How does an antibody grip a surface made mostly of loops, where positive charges, nonpolar side chains and exposed backbone lie close together? Charged and polar groups need new partners when they lose their water, while nonpolar ones need a snug fit. This is the problem posed by a site on a CheW-like domain-containing protein from Gammaproteobacteria.

Target sequence: MIEQNFIQKTALDVSLITLVDRTLALPSSAIVEVIHVIVPQVVGKMPRWFLGFLPWQGLRIPFVSFEGICGAGFKINNTSNILILKTITPTLQCKFIALLIQDVPMVCPITEDMVIDVVGDLSKYELENIKINEFVAKIPDIPSVEKLLVQTGVLV

Starting antibody Fv: VH: QVHLQQSGAELLRPGTSVKMSCKASGYTFTNYYIGWTKQRPGHGLEWIGDIDPKFGFVNYNEKFKGKATLTADKSSSTAYMQFSSLTSEDSAIYYCAREAMDRYVRGVMDYWGQGTSVTVSS VL: DIILTQDELSNPVTSGESVSISCRSSKSLDDLIFKNQLNWFLQRPGQSPQLLIYLVSKRFSGVSDRFSGSGSGTDFTLEISRVKAEDVGVYYCQQDLGGRVTFGGGTKLEIK

Predicted starting complex, target first:
Amino acid sequence: MIEQNFIQKTALDVSLITLVDRTLALPSSAIVEVIHVIVPQVVGKMPRWFLGFLPWQGLRIPFVSFEGICGAGFKINNTSNILILKTITPTLQCKFIALLIQDVPMVCPITEDMVIDVVGDLSKYELENIKINEFVAKIPDIPSVEKLLVQTGVLV
Amino acid sequence: QVHLQQSGAELLRPGTSVKMSCKASGYTFTNYYIGWTKQRPGHGLEWIGDIDPKFGFVNYNEKFKGKATLTADKSSSTAYMQFSSLTSEDSAIYYCAREAMDRYVRGVMDYWGQGTSVTVSS
Amino acid sequence: DIILTQDELSNPVTSGESVSISCRSSKSLDDLIFKNQLNWFLQRPGQSPQLLIYLVSKRFSGVSDRFSGSGSGTDFTLEISRVKAEDVGVYYCQQDLGGRVTFGGGTKLEIK
């Protein structure tokens, strides 16, 4: 009885995020809002994956293409959405970043034992390839993305 | 005066690799991407990919993923492209070009190198 | 990927006349942020490509005002007025939407 150290994990809500060439898996609690795509404030002489600064709730937050950061192509069209995420790194003054996404996220209630590691290529901004039910997804390295944005000067 | 000087012609055997260079002068190297384009005789232009020399980000045409490797050396203002597992279909002229980005413009290839001729013997 | 289709000119062009070169895109180039990223290049025989027109209609530095570009969405045109011998070569359209660059197949201009 007392040697049983396991905490029965309750279902965790995971959001599956559709990009152009991949699906991301994120805890649903990390997502603040999903909005329809809007035109950001464009800044010159930045990497192609930096889409500009998004006016959101009185703030100016960085708006990026995650697959672009990973070296893939992306596109912005009328059906694209914007995913507003909480930042993870505690020292950041800016508490939010925005990702370009291609569909409304799908929420999957899962337990840890439902997540299956799978073999596949990973960029340096991706931690794992996983399978949840029928869906293959990548876990993004959000802290590494935040460090990149600090390096480029768009995230304080 | 913007100038892109490419390395000399290469004659290579199938199955080998080649690394060609593109040395930039007349501008701040890290402020512009360098793009690479393939042209086979009698064929059009085919984009291979580009590199951000400031941060090292690379975009590849899917067709060349795993075939081409783009790198840049900030200290020498030189971009490089390596091709692996050469075949006769890799015989072409390869161009580098500077890609300007402006407020409303994604990468415009404004200045081009003279080209590097690669011939893969059969 | 976005495919750019350029039609061939059927016959050599008479010097001094005007010519129109078409470029059609398989998908609209009307991006919400970077609209109509369509450029035109000339490659003269034995030379590297050179930029003529960017952003559909803007002439690059030093390009003659005989060259003009127009279009939007999927259909684009390069017009060359008072064609000269120096205009001989292959004309390529090029798009850069989402960081994925493609070129048209090229349109060869010859003068009779």

All structures and binding changes here come from a computational model, and none is measured. Numbering is sequential along each chain; binder residues are marked VH or VL, and all others belong to the target. Each step edits the working design, the best one so far, and is compared with it.

## Step 1: VH Arg103Ile

VH Arg103, in CDR-H3, only grazes target Val42 and Gly44. Is Arg103Ile predicted to impair binding?

Result: No, predicted binding improves, and the edit is kept. Isoleucine packs against Val42, and VH Tyr33 gains a hydrogen bond to the backbone of Met46. A compact nonpolar side chain probably suits the valine better than a long, charged one.

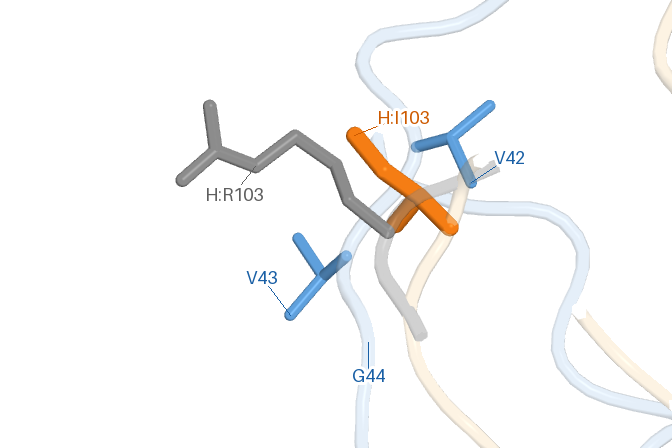
VH Arg103Ile, with the old side chain gray, the new one orange and target Val42, Val43 and Gly44 blue. The close-ups each come from a single predicted structure, whose polar contacts are dashed; the text counts only contacts that most of the models share.

## Step 2: VH Asn31Asp

VH Asn31, in CDR-H1, rests against target Lys45. What verdict would you give Asn31Asp?

Result: Neutral; computed binding is flat, and asparagine stays. Aspartate keeps the contact and adds a salt bridge to Lys45, which may only just repay the cost of drawing both charges from water.

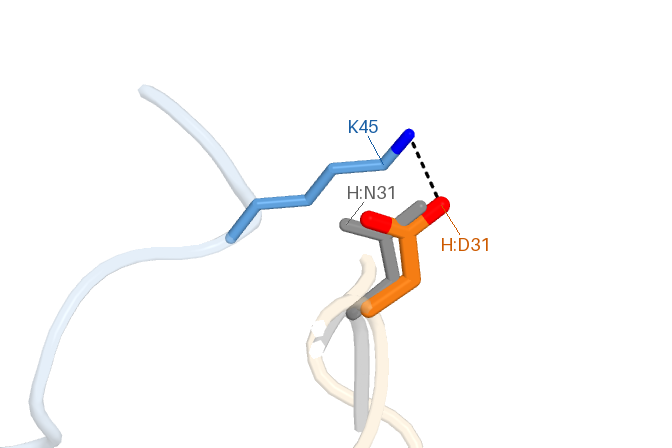
VH Asn31Asp beside target Lys45.

## Step 3: VL Ile33Leu

VL Ile33, in CDR-L1, lies against target Pro40 and Ile76. Does Ile33Leu give better predicted affinity than the working design has?

Result: No, predicted affinity is about equal, so isoleucine stays. Leucine touches the same residues, although VL Leu32 loses contact with Val39. The patch seems to accept either isomer.

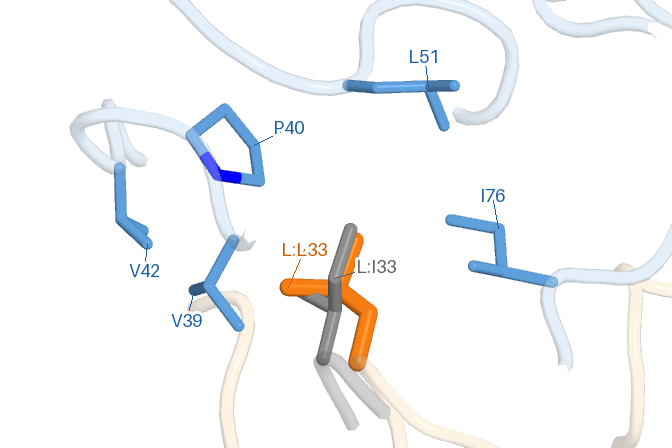
VL Ile33Leu among target Val39, Pro40, Val42, Leu51 and Ile76.

## Step 4: VH Glu99Trp

VH Glu99, in CDR-H3, forms a salt bridge with target Arg48. After Glu99Trp, is the binder predicted to attach better than before?

Result: No, it is predicted to attach far less well, and the edit is dropped. The variant cannot be placed reliably on the target, so its contacts are unknown. Losing the charge pair and adding a bulky ring could both contribute.

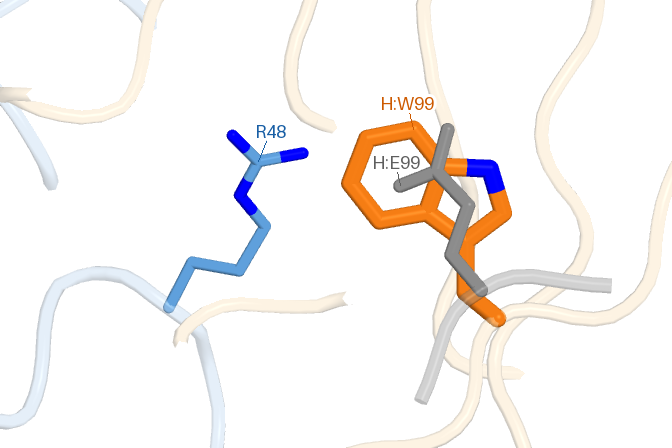
VH Glu99Trp with target Arg48.

## Step 5: VL Arg100Gly

VL Arg100, in CDR-L3, hydrogen-bonds to the backbone of target Gly71 and touches Ala72 and Gly73. Does Arg100Gly improve modelled binding?

Result: No, modelled binding stays about the same, and arginine remains. Glycine gives up those contacts and merely brushes Arg48. Elsewhere, VH Asp50 and VH Asn59 settle against Arg48, while VL Lys27 nears the similarly charged Lys75. Gains and losses may cancel, or the original contacts may be worth little.

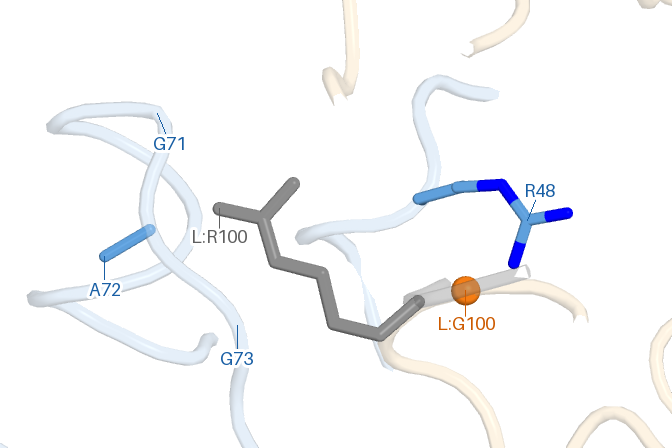
VL Arg100Gly with target Arg48, Gly71, Ala72 and Gly73.

## Step 6: VL Gly99Ser

VL Gly99, in CDR-L3, makes only glancing contact with target Arg48. What is the expected effect of Gly99Ser on binding?

Result: It is expected to enhance binding, and it joins the working design. Serine packs against Phe74 and hydrogen-bonds to its backbone, while the backbone of VL Gly98 gains a hydrogen bond to Arg48. These bonds probably explain the gain, perhaps helped by a less flexible loop.

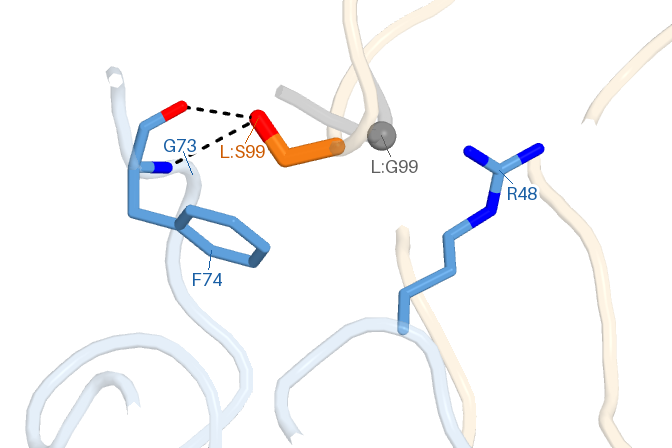
VL Gly99Ser with target Arg48, Gly73 and Phe74.

## Step 7: VH Tyr33Phe

VH Tyr33, in CDR-H1, lies against target Arg48 and hydrogen-bonds to the backbone of Met46. Is Tyr33Phe predicted to impair binding?

Result: Yes, predicted binding is severely impaired, so tyrosine stays. No dependable arrangement of the complex emerges. Since phenylalanine lacks only the hydroxyl, that group's bond to the target backbone is probably important.

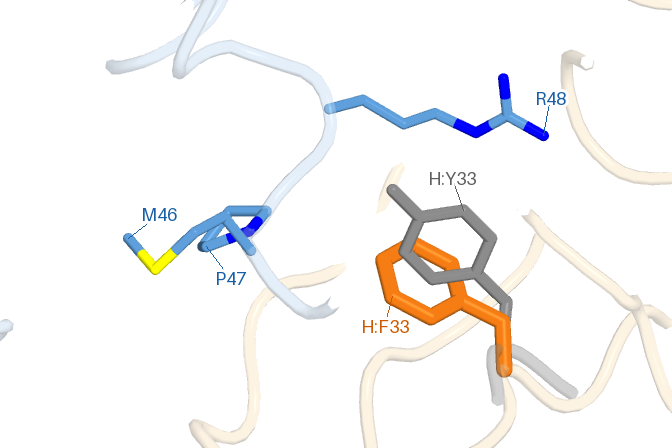
VH Tyr33Phe laid onto the earlier design's pose, with target Met46, Pro47 and Arg48.

## Step 8: VH Ile103Tyr

VH Ile103, introduced in step 1, sits against target Val42. What verdict would you give Ile103Tyr?

Result: Unfavourable; computed binding goes down, and isoleucine is retained. Tyrosine also touches Val42, so the contacts alone do not explain the drop. Taken with the original arginine, it suggests a preference for a compact aliphatic group over larger, more polar ones.

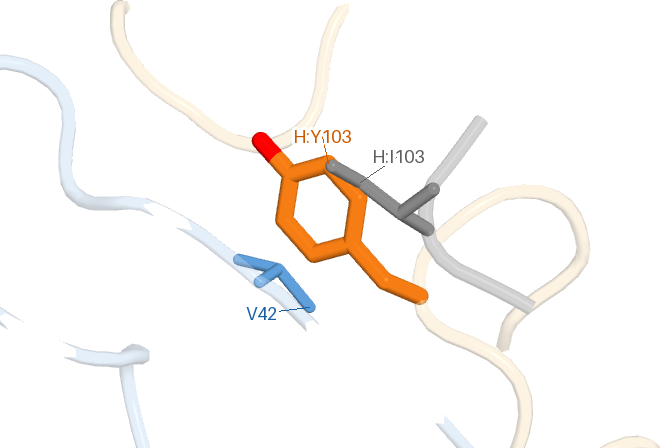
VH Ile103Tyr beside target Val42.

## Step 9: VH Asp102Glu

VH Asp102, in CDR-H3, has no consistent contact with the target. Does Asp102Glu give better predicted affinity?

Result: No, predicted affinity is about equal, and aspartate stays. The longer glutamate reaches Lys45 and forms a salt bridge. As in step 2, pairing with this lysine brings no clear gain, possibly because water already serves it well.

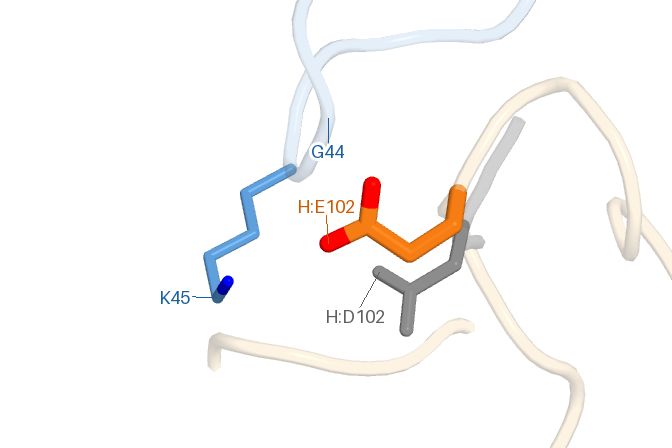
VH Asp102Glu with target Gly44 and Lys45.

## Step 10: VH Phe57Tyr

VH Phe57, in CDR-H2, nestles against target Pro47, Trp49 and the helix residue Leu148. After Phe57Tyr, is the binder predicted to attach better?

Result: No, it is predicted to attach far less well, and the edit is dropped. Of those partners, tyrosine keeps only Trp49. This nonpolar patch probably fits phenylalanine closely, so an added polar group may displace the ring.

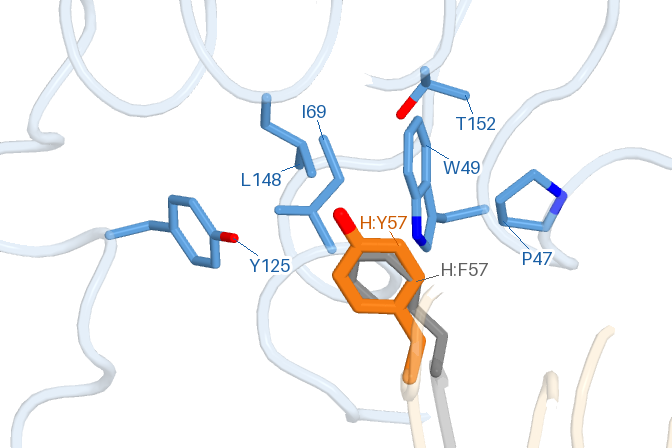
VH Phe57Tyr among target Pro47, Trp49, Ile69, Tyr125, Leu148 and Thr152.

## Step 11: VH Gly107Glu

VH Gly107, in CDR-H3, lies just within reach of target Arg48. Does Gly107Glu improve modelled binding?

Result: No, modelled binding is far worse, and glycine remains. An acid near arginine looks attractive, but the model finds no trustworthy placement for this variant. There may be no room for the side chain, or the acids already around Arg48 may repel it.

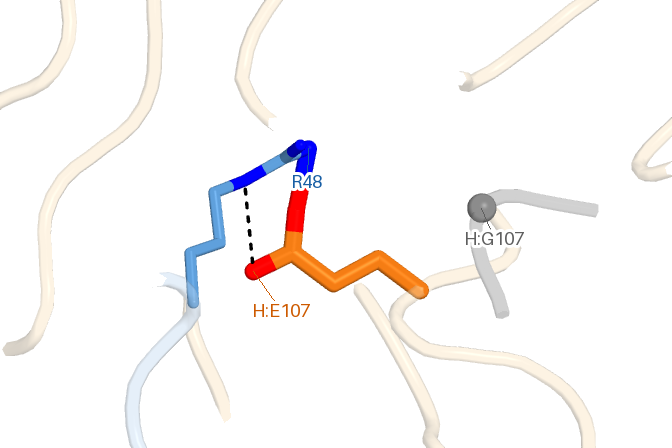
VH Gly107Glu with target Arg48.

## Step 12: VH Phe55Leu

VH Phe55, in CDR-H2, contacts target Pro47 in a loop and Thr152 in a helix. What is the expected effect of Phe55Leu?

Result: It is expected to diminish binding greatly, so phenylalanine stays. The modelled complex is too uncertain to assign contacts. Leucine is also nonpolar, but may lack the reach and flat face needed to cover both residues.

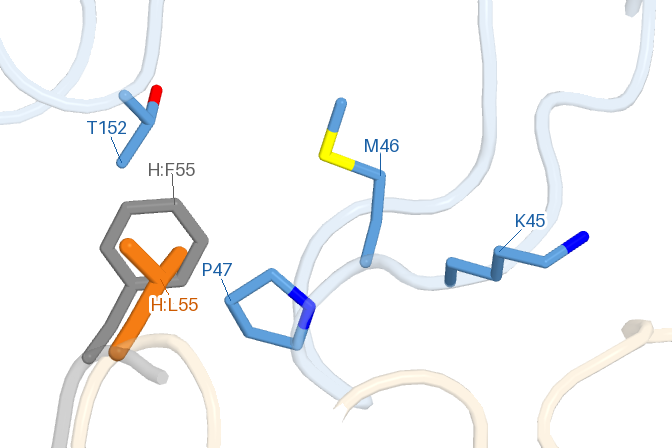
VH Phe55Leu with target Lys45, Met46, Pro47 and Thr152.

## Step 13: VL Leu97Asp

VL Leu97, in CDR-L3, touches target Lys75 in the starting design but has no lasting target contact in the working design. Is Leu97Asp predicted to impair binding?

Result: No, predicted binding improves, and the edit is kept. Aspartate itself only skims Ile76, but the contacts of CDR-L1 shift. VL Asp31 gains a backbone-to-backbone hydrogen bond with Asn78, VL Ile33 trades Pro40 for Val37 and Val39, and VL Leu32 loses Val37. The benefit is probably indirect, through a reseating of that neighbouring loop.

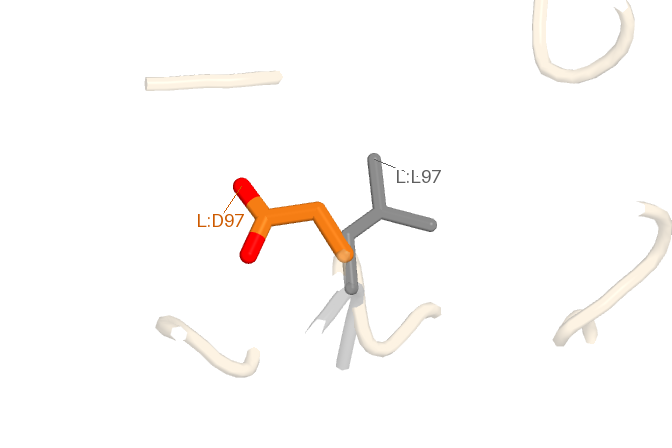
VL Leu97Asp, with no target residue close enough to be drawn.

## Step 14: VH Phe57Trp

VH Phe57, in CDR-H2, still rests on target Pro47, Trp49 and Leu148. What verdict would you give Phe57Trp?

Result: Strongly unfavourable; computed binding falls steeply, and the edit is dropped. Tryptophan touches the same residues, so the contacts do not account for the loss. Alongside the tyrosine result, it suggests that this patch tolerates little extra bulk or polarity.

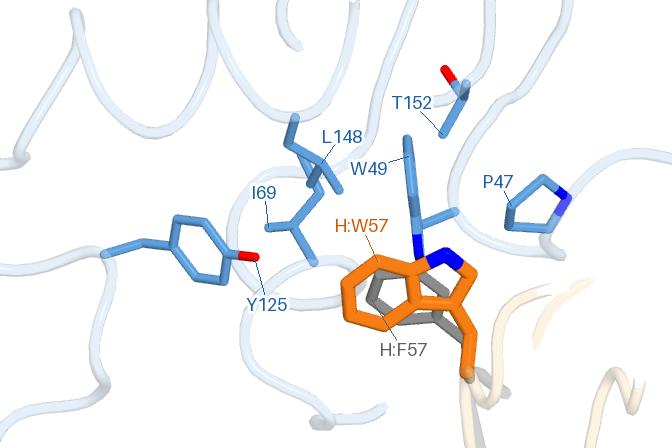
VH Phe57Trp among target Pro47, Trp49, Ile69, Tyr125, Leu148 and Thr152.

## Step 15: VH Asn59Trp

VH Asn59, in CDR-H2, leans against target Arg48. Does Asn59Trp give better predicted affinity than the working design has?

Result: No, predicted affinity is far poorer, and asparagine stays. Tryptophan touches Pro47, Arg48 and Trp49, and VL Ser99 gains contact with Gly73, but VL Asp31 loses its backbone bond to Asn78. The large ring may shift the binder at a cost that its added contacts cannot repay.

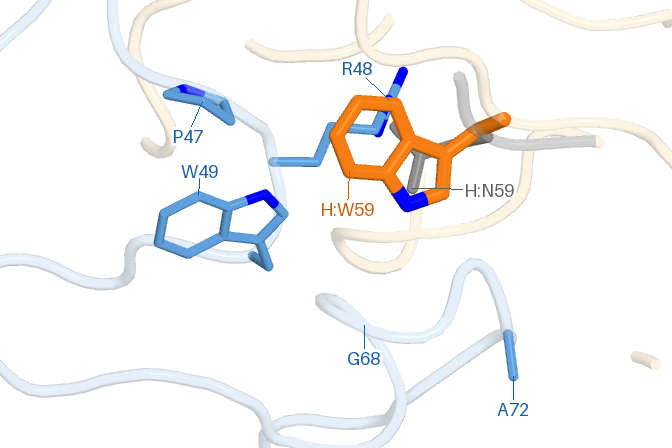
VH Asn59Trp with target Pro47, Arg48, Trp49, Gly68 and Ala72.

## The final design and what the target wants

The best design carries VH Arg103Ile and VL Leu97Asp/Gly99Ser. It is predicted to bind far better than the start, and its interface is modelled with confidence.

Final sequence: VH: QVHLQQSGAELLRPGTSVKMSCKASGYTFTNYYIGWTKQRPGHGLEWIGDIDPKFGFVNYNEKFKGKATLTADKSSSTAYMQFSSLTSEDSAIYYCAREAMDIYVRGVMDYWGQGTSVTVSS VL: DIILTQDELSNPVTSGESVSISCRSSKSLDDLIFKNQLNWFLQRPGQSPQLLIYLVSKRFSGVSDRFSGSGSGTDFTLEISRVKAEDVGVYYCQQDDGSRVTFGGGTKLEIK

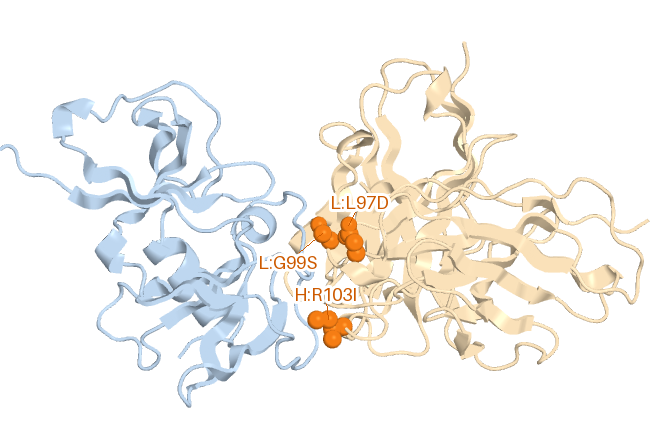
The whole final complex, with the target pale blue, the binder pale orange and the side chains that differ from the start as orange spheres.

The predictions favour a binder built around target Arg48, with acids at VH Asp50, VH Glu99 and VL Asp96, although only VH Glu99 is tested. Beside them, VH Tyr33 appears to need its hydroxyl for bonding to the target backbone. The nonpolar patch around Pro47 favours VH Phe55 and VH Phe57, where even conservative edits carry large predicted losses.

Around this core, the predictions favour a compact aliphatic side chain at VH 103 against Val42, serine at VL 99 to bond with the Phe74 backbone, and aspartate over leucine at VL 97. They are indifferent to extra salt bridges with Lys45, to leucine at VL 33 and to glycine at VL 100. They argue against tryptophan at VH 59 or VH 99, glutamate at VH 107, and trimming or enlarging the core aromatic side chains.